Minibinder design notes: a DUF1311 domain-containing protein from Cytophagales

The target is a DUF1311 domain-containing protein from Cytophagales, possibly shown as a single domain of a longer chain. The binder is a minibinder of 64 residues. No laboratory binding result stands behind this page: structures and effects alike are computed.

Target sequence: MPTLRAYLLLAGLLLTASLSFAQTQGQLNATAYARYQKADQVLNRTYQAILKQYRTDTLFIQNLNKAQRLWLQLRTADLRARYPEYESGHYGSFQPVCESDELTALTEARTRQLRIWLTGVPEGEMCTGSVKFVPEPKRK

Starting binder sequence: MMTEKDQVMQALQDAKLDAWDEGNSPESRRKAAEAAQAAMDDKQGKLDDDTLDQLQALLDEFDQ

Structure prediction before any mutation:
């Protein structure tokens, strides 16, 4: 009787371990893609905030739109330069995580580039272009 | 050079930019969503189910 109970407990542990392997890879893929989705949403909100704040500068908005469309093409090209479409079976099962992480990094870098239009530059900056000035802190 | 997934992703992102360029009105969003859906339908038979689910999730964001 004790040996049968021990076998049932051991069999139960082995079954849960096997299921954990399948769930772990799927969870890793979904988690990495969700990080990319969040980075994409932050970029989209950043871009839309710039469009709103600068809506009266139509020349800047036109140039920004062109730059953003070209950047979207560059992001895809950079992804494929890093992860080319080699023959079927070249990449392993972790490849979706790798590509999601690369998309995240490329997207976050673009968001950082765009944020200058929201943060602005200090007054006295000579290389301002279309970027707004940030007021100096008050002094007494 | 681009995969079928890459082509649909590009079309979805371009559609977002199209809607924003037109003032992000309900009409501009509907037009962009239709274009994005058409791009996904055009490649549907060439994409696996996981990829289609991911792309559909991005497309559903248009209908807010």
């Amino acid at each position: 009787m004790p040996t049968l109970r021990a076998y049932l407990l051991l069999a139960g542990l082995l079954l849960t371990a096997s299921l954990s392997f399948a769930q772990t890879q799927g969870q890793l893929n979904a988690t990495a893609y969700a990080r990319y989705q969040k980075a994409d949403q932050v970029l989209n909100r950043t871009y839309q905030a710039i469009l709103k704040q600068y809506r009266t500068d139509t020349l800047f908005i036109q140039n920004l739109n062109k730059a953003q469309r070209l950047w979207l093409q560059l992001r895809t090209a950079d992804l494929r330069a890093r992860y080319p479409e080699y023959e079927s079976g070249h990449y392993g099962s972790f490849q979706p995580v790798c590509e999601s992480d690369e998309l995240t990094a490329l997207t976050e870098a673009r968001t950082r580039q765009l944020r200058i239009w929201l943060t602005g530059v200090p007054e006295g900056e000579m290389c301002t272009g279309s970027v707004k000035f940030v007021p100096e802190p008050k002094r007494k | 050079m681009m995969t079928e997934k890459d082509q649909v992703m590009q079309a979805l992102q371009d559609a977002k930019l199209d809607a924003w360029d037109e003032g992000n009105s309900p009409e501009s969003r509907r037009k962009a969503a239709e274009a994005a859906q058409a791009a996904m339908d055009d490649k549907q038979g060439k994409l696996d189910d996981d990829t289609l689910d991911q792309l559909q999730a991005l497309l559903d964001e248009f209908d807010q």

The starting design sits mainly on helices of the target, using its own helices 1 and 3. Along helix 1, binder D6 pairs with target R80, Q10 and Q13 make hydrogen bonds, and L17 and W20 cover a patch around target Y47. Binder D14, D18 and D21 all form salt bridges with target R69, while K16 pairs with target D40. On helix 3, binder Q54 rests against target Y33 and E61 hydrogen-bonds to target Q41. Each mutant below is compared with the parent sequence, meaning the best design so far.

Mutant 1. The edits are Q54D and E61R, both on helix 3. In the parent sequence, Q54 packs against target Y33 and E61 hydrogen-bonds to target Q41. Relative to the parent sequence, the pair makes the binder a far poorer predicted binder of the target. The model gives no reliable placement for either new side chain. E61R reverses a charge and Q54D adds one, so a disturbed polar network is a plausible cause, but the two effects cannot be separated. The parent sequence is kept.

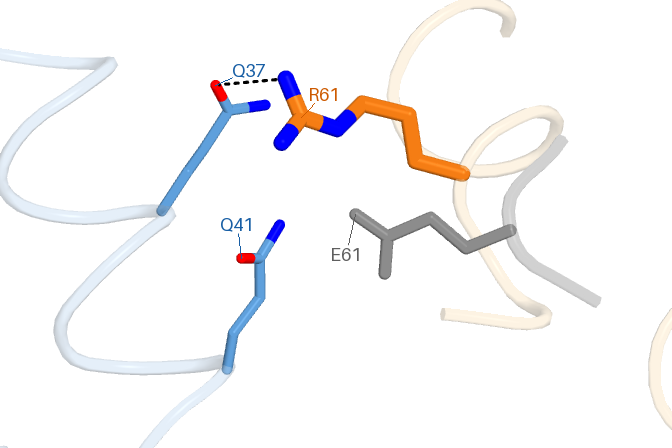
E61R on the binder near target Q37 and Q41, with the old side chain in gray, the new one in orange and the target's residues in blue. Only one of the repeated predictions is pictured each time, with dashes for its possible hydrogen bonds; the description keeps to bonds found in a majority of the models.

Mutant 2. The edit is D6E, near the start of helix 1. D6 packs on target T76 and forms a salt bridge with target R80, with the like charge of target E85 close by. The predicted grip of the D6E variant on the target loosens. No dependable pose shows where E6 goes. The negative charge is retained, so the extra length is the likelier problem, perhaps because it fits poorly between R80 and E85. The parent sequence stands.

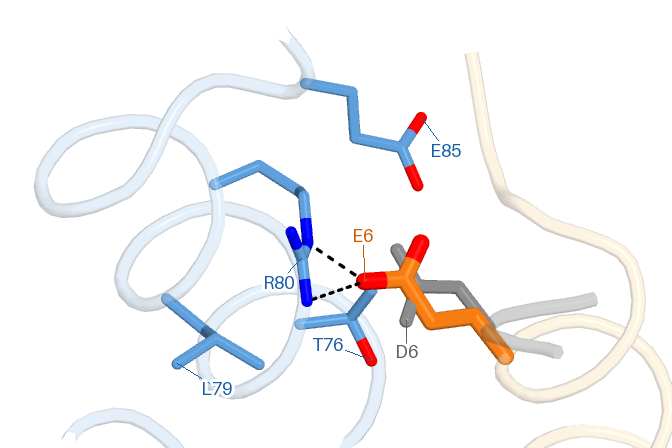
D6E on the binder, with target T76, L79, R80 and E85.

Mutant 3. Two edits are made to the binder: K16Y on helix 1 and Q54G on helix 3. K16 forms a salt bridge with target D40, and Q54 packs on target Y33. The predicted outcome for binding is a steep decline. Neither new residue is placed with confidence. Tyrosine cannot replace lysine's positive charge, and glycine has no side chain to lay against Y33; either loss may contribute. The parent sequence is unchanged.

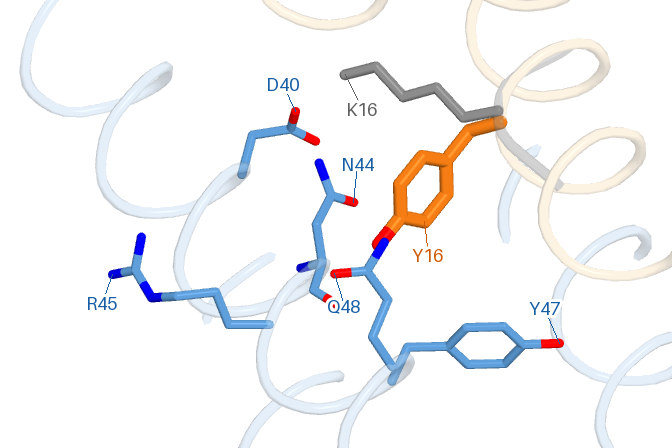
K16Y laid onto the parent pose, with target D40, N44, R45, Y47 and Q48.

Mutant 4. The edits are Q13K on helix 1 and N24T in the loop after it. Q13 hydrogen-bonds to target D40 and packs on target L72, while N24 only brushes target Q48. Entry for Q13K with N24T: relative to the parent sequence, predicted binding deteriorates badly. The variant has no trustworthy pose. A lysine near D40 might have been expected to help, so the contacts leave this result unexplained. The design carried forward is still the starting one.

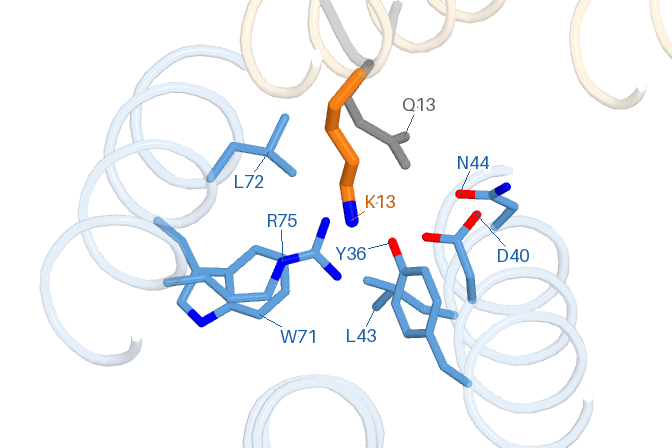
Q13K laid onto the parent pose, with target Y36, D40, L43, N44, W71, L72 and R75.

Mutant 5. The edit is D6T, at the helix 1 position that packs on target T76 and pairs with target R80. When D6T is applied, contact with the target should weaken severely, according to the prediction. The position of T6 cannot be read reliably. Threonine is polar but uncharged, so it cannot form the salt bridge with R80, which is the probable reason. The parent sequence remains in place.

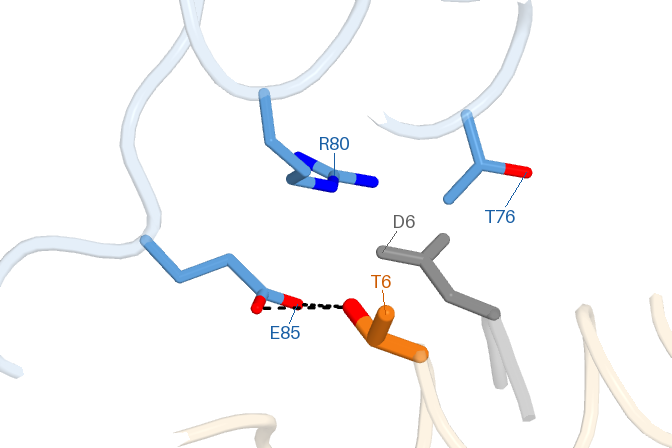
D6T on the binder, with target T76, R80 and E85.

Mutant 6. The edit is L58Y, on helix 3. L58 lies at the margin of the contact, lightly touching target Y33 and Q37. L58Y leaves the predicted hold of the binder on the target, versus the parent sequence, looser. No clear pose emerges for Y58. Tyrosine is larger and more polar than leucine, and may not fit a place that suits a compact greasy side chain. The edit is not carried forward.

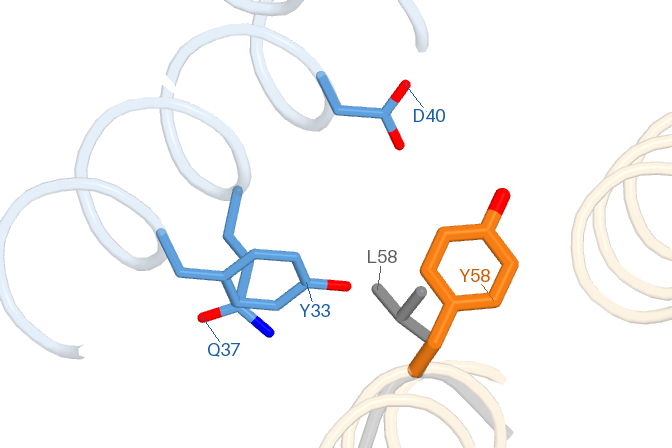
L58Y on the binder, with target Y33, Q37 and D40.

Mutant 7. The edits are M1R, in the leading loop, and D18G, on helix 1. M1 lies loosely near target R80 and E85; D18 forms a salt bridge with target R69. Relative to the parent sequence, the pair makes the binder a much poorer binder of the target, as modelled. Neither residue settles into a credible position. Glycine removes the charge that met R69, a likely part of the loss, though M1R may share in it. The parent sequence stays.

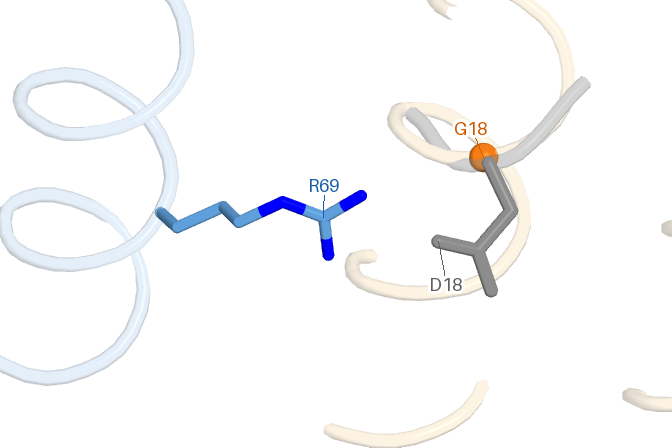
D18G on the binder, facing target R69.

Mutant 8. The edit is D50E, at the start of helix 3, where D50 has no steady contact with the target. The predicted grip of the D50E variant on the target tightens. E50 now comes lightly within reach of target N29, and binder M9, on helix 1, packs on target Y36. The longer acidic side chain probably helps by reaching a polar neighbor; the shift at M9 is not explained. D50E is carried forward into the new parent sequence.

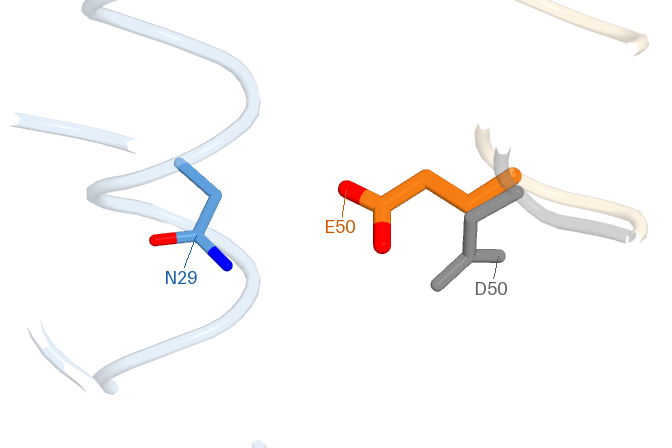
D50E on the binder, beside target N29.

Mutant 9. Two edits are made to the binder: L17Y on helix 1 and E61Q on helix 3. L17 packs on target Y47, Q68 and R69. E61 now hydrogen-bonds to target Q37 and Q41, despite the like charge of target D40. The predicted outcome for binding is essentially no change. Y17 keeps those three neighbors, adds packing on L72 and hydrogen-bonds to Q68, while Q61 makes only loose contacts and M9 leaves Y36. Gains around the tyrosine may offset losses elsewhere. The parent sequence is retained.

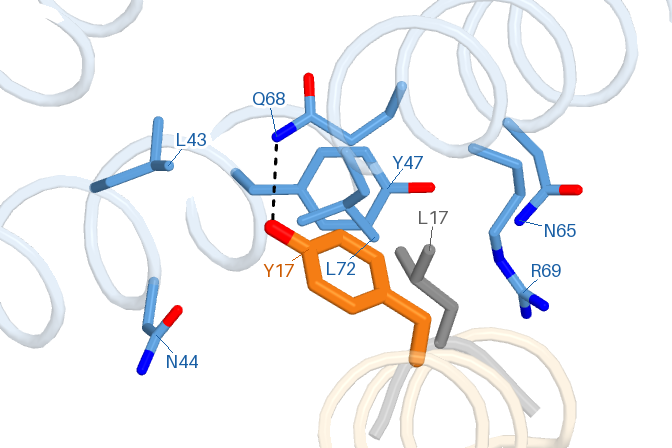
L17Y on the binder, with target L43, N44, Y47, N65, Q68, R69 and L72.

Mutant 10. The edits are Q10R on helix 1 and A57Q on helix 3. Q10 hydrogen-bonds to the backbone of target L72 and to target T76; A57 just grazes target Q37. Entry for Q10R with A57Q: relative to the parent sequence, predicted binding deteriorates sharply. No firm pose is available. Arginine brings bulk and charge to a spot beside a leucine, a possible cause, but A57Q is not isolated here. The parent sequence holds.

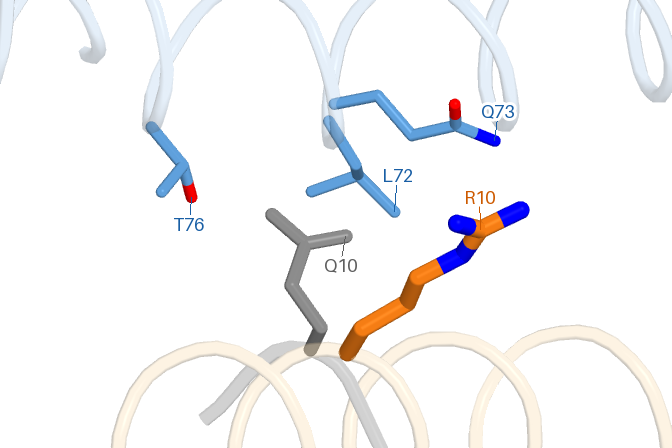
Q10R on the binder, with target L72, Q73 and T76.

Mutant 11. The edit is K5F, early in helix 1, where K5 has only slight contact with target Y33. When K5F is applied, contact with the target should weaken greatly, on the model's account. The placement of F5 is uncertain. An aromatic residue near a tyrosine could have stacked well, so the known contacts do not account for the drop. The parent sequence continues.

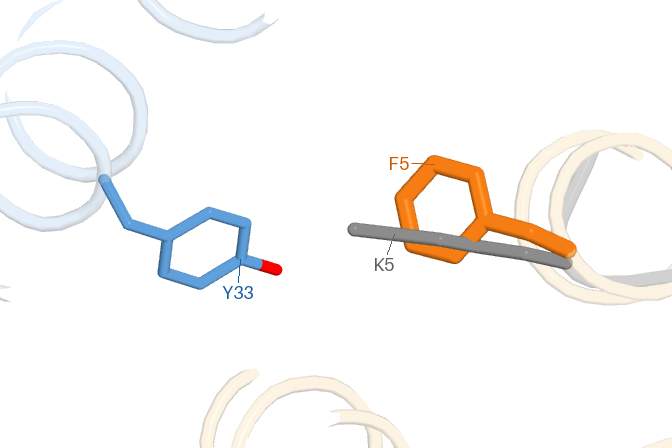
K5F on the binder, near target Y33.

Mutant 12. The edit is Q54I, on helix 3, where Q54 packs on target Y33. Q54I leaves the predicted hold of the binder on the target, versus the parent sequence, far looser. I54 has no reliable position. Isoleucine lacks glutamine's polar amide, which may matter here, although the visible packing alone does not show why. The parent sequence keeps Q54.

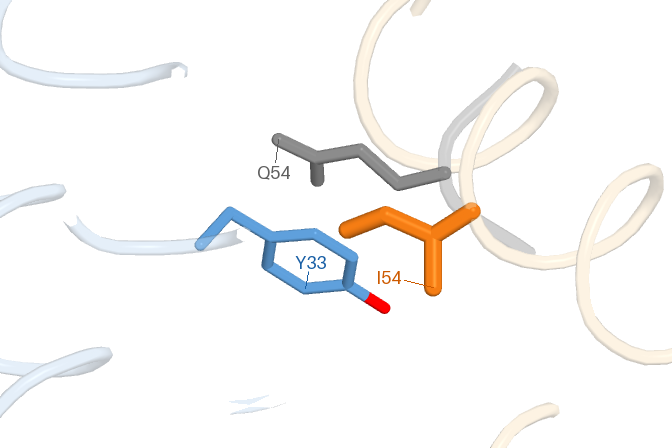
Q54I laid onto the parent pose, with target Y33.

Mutant 13. The edits are L17D and D18Q, side by side on helix 1. L17 packs on target Y47, Q68 and R69, and D18 forms a salt bridge with target R69. Relative to the parent sequence, the pair makes the binder a far poorer binder of the target, by prediction. The model cannot place either residue securely. Aspartate gives up leucine's greasy surface and glutamine gives up a charge, so both may weaken the contact. The parent sequence is untouched.

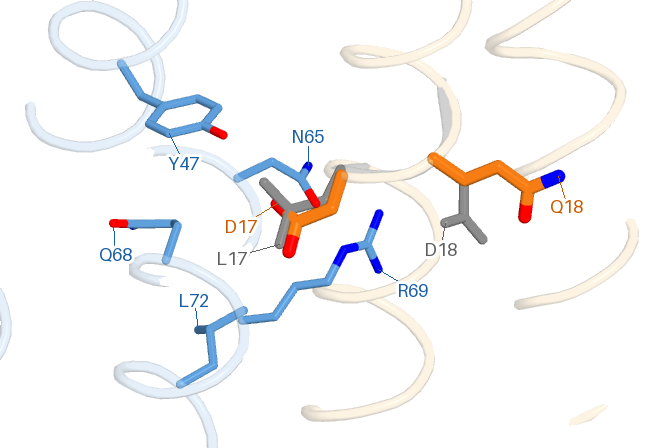
L17D and D18Q laid onto the parent pose, with target Y47, N65, Q68, R69 and L72.

Mutant 14. The edits are Q13A and D14N, neighbors on helix 1. Q13 hydrogen-bonds to target D40 and packs on target L72; D14 forms a salt bridge with target R69. The predicted grip of the double variant on the target tightens. A13 still packs on L72, while N14 has only faint contact with R69 and L72. Small, nonpolar alanine suits L72, but the lost polar contacts leave the gain largely unexplained. Both edits join the parent sequence.

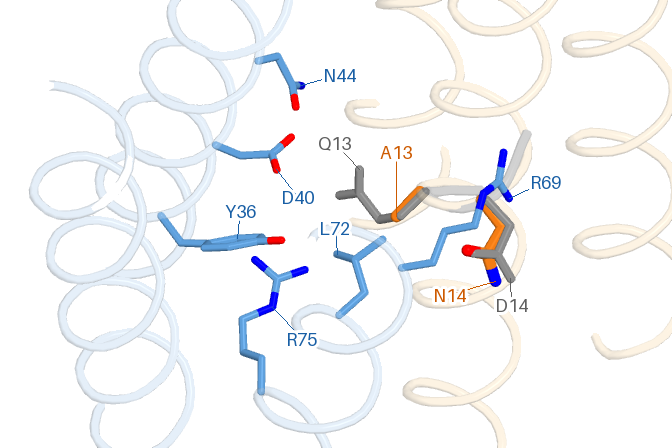
Q13A and D14N on the binder, with target Y36, D40, N44, R69, L72 and R75.

Mutant 15. Two edits are made to the binder: D18Q on helix 1 and A57Q on helix 3. D18 forms a salt bridge with target R69, and A57 lightly meets target Q37. The predicted outcome for binding is a decline. Q18 hydrogen-bonds to R69, and Q57 touches Q37 as lightly as before. Binder Q10 loses its bond to the L72 backbone. Swapping a salt bridge for a neutral hydrogen bond is a likely weakness, though A57Q may contribute. The parent sequence is kept.

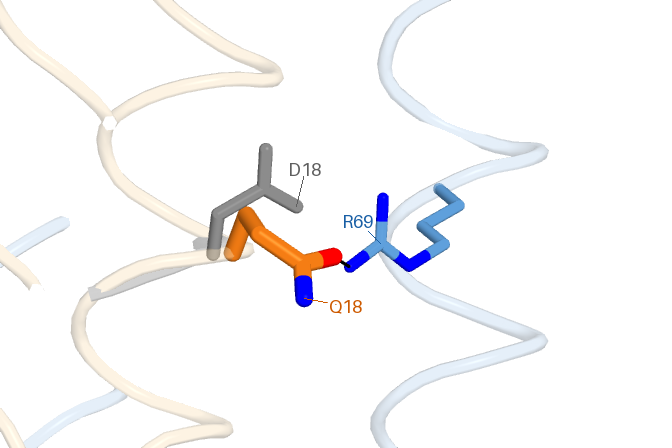
D18Q on the binder, facing target R69.

Mutant 16. The edit is Q10L, on helix 1. Q10 hydrogen-bonds to the backbone of target L72 and to target T76, and also packs on L72. Entry for Q10L: relative to the parent sequence, predicted binding improves. L10 keeps the packing on L72 but gives up both hydrogen bonds, and binder K16 loses its salt bridge with target D40. A greasy side chain against a leucine probably outweighs those losses. Q10L enters the parent sequence.

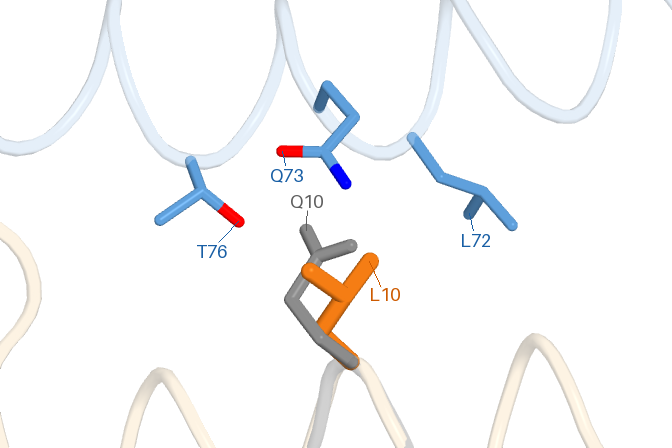
Q10L on the binder, with target L72, Q73 and T76.

Mutant 17. The edit is L55I, on helix 3, where L55 barely reaches target Y33. When L55I is applied, contact with the target should weaken, the model predicts. I55 touches Y33 just as slightly, while K16 regains its salt bridge with target D40 and L17 packs on target L72. These contacts do not explain the decline; a change in the binder's own packing is possible. The parent sequence keeps L55.

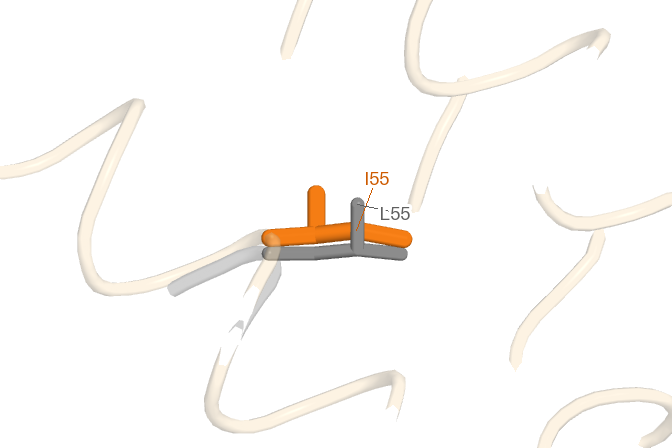
L55I on helix 3 of the binder, with no target residue close enough to be drawn.

Mutant 18. The edits are D6Y on helix 1 and L58R on helix 3. D6 packs on target T76 and pairs with target R80; L58 packs on target Y33 and Q37. The pair leaves the predicted hold of the binder on the target, versus the parent sequence, far looser. Y6 packs on T76 and L79 and hydrogen-bonds to target E99, while R58 forms a salt bridge with target D40. These new contacts may not repay the lost R80 salt bridge and Y33 packing. The parent sequence stays as it was.

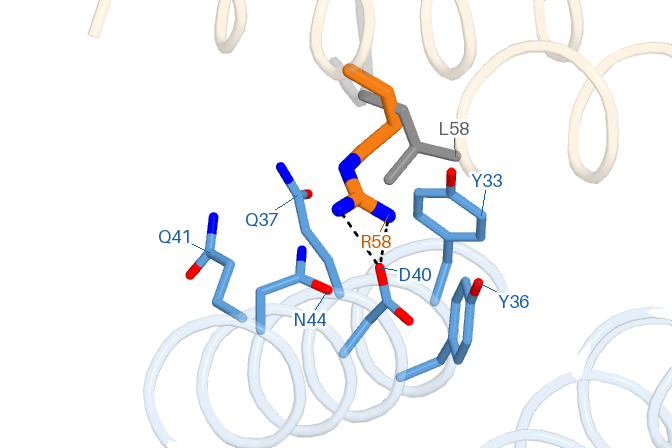
L58R on the binder, with target Y33, Y36, Q37, D40, Q41 and N44.

The best design overall is therefore the one reached with Q10L. It carries D50E, Q13A, D14N and Q10L, and is predicted to bind far better than the starting design.

Final binder sequence: MMTEKDQVMLALANAKLDAWDEGNSPESRRKAAEAAQAAMDDKQGKLDDETLDQLQALLDEFDQ

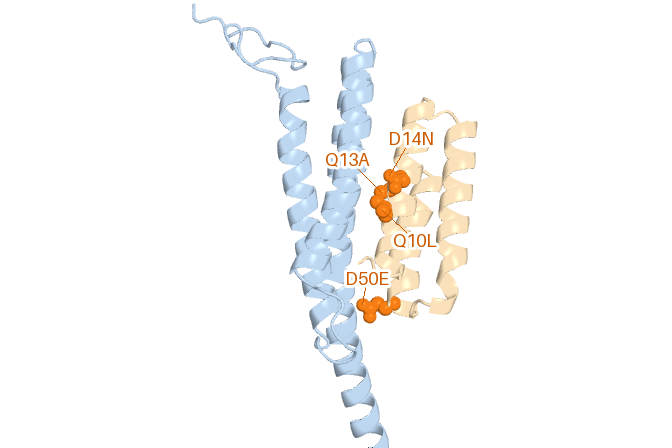
The whole final complex, with the target in pale blue, the binder in pale orange and the side chains that differ from the start as orange spheres.

What this target wants from a binder, as far as the predictions go, is a helix 1 that is greasy in the middle and acidic at chosen points. Facing target L72, position 10 favors leucine, and position 13 accepts alanine, although that edit came with D14N. Position 17 needs a side chain that can pack around target Y47, Q68 and R69: leucine serves, tyrosine looks tolerable, and aspartate appears in a much weaker pair.

Charge matters most clearly at position 6. Aspartate facing target R80 is favored, and glutamate, threonine and, in a pair, tyrosine all fare worse. Aspartate at 18 also seems worth keeping opposite target R69, since every variant without it declines, though always with a second edit. The salt bridge from position 14 appears dispensable, and the one from K16 to target D40 is absent from the final interface. W20 and D21 make substantial contacts but are never varied, so their importance is untested.

On helix 3, the predictions favor glutamate at 50 near target N29, glutamine at 54 against target Y33, and leucine at 55 and 58. Position 61 is less certain: glutamine is tolerated alongside L17Y, while arginine appears only in a failing pair. The main things to avoid are losing the acid at 6, placing a charge where leucine packs, and assuming that an added hydrogen bond or salt bridge will make up for a well-fitted contact.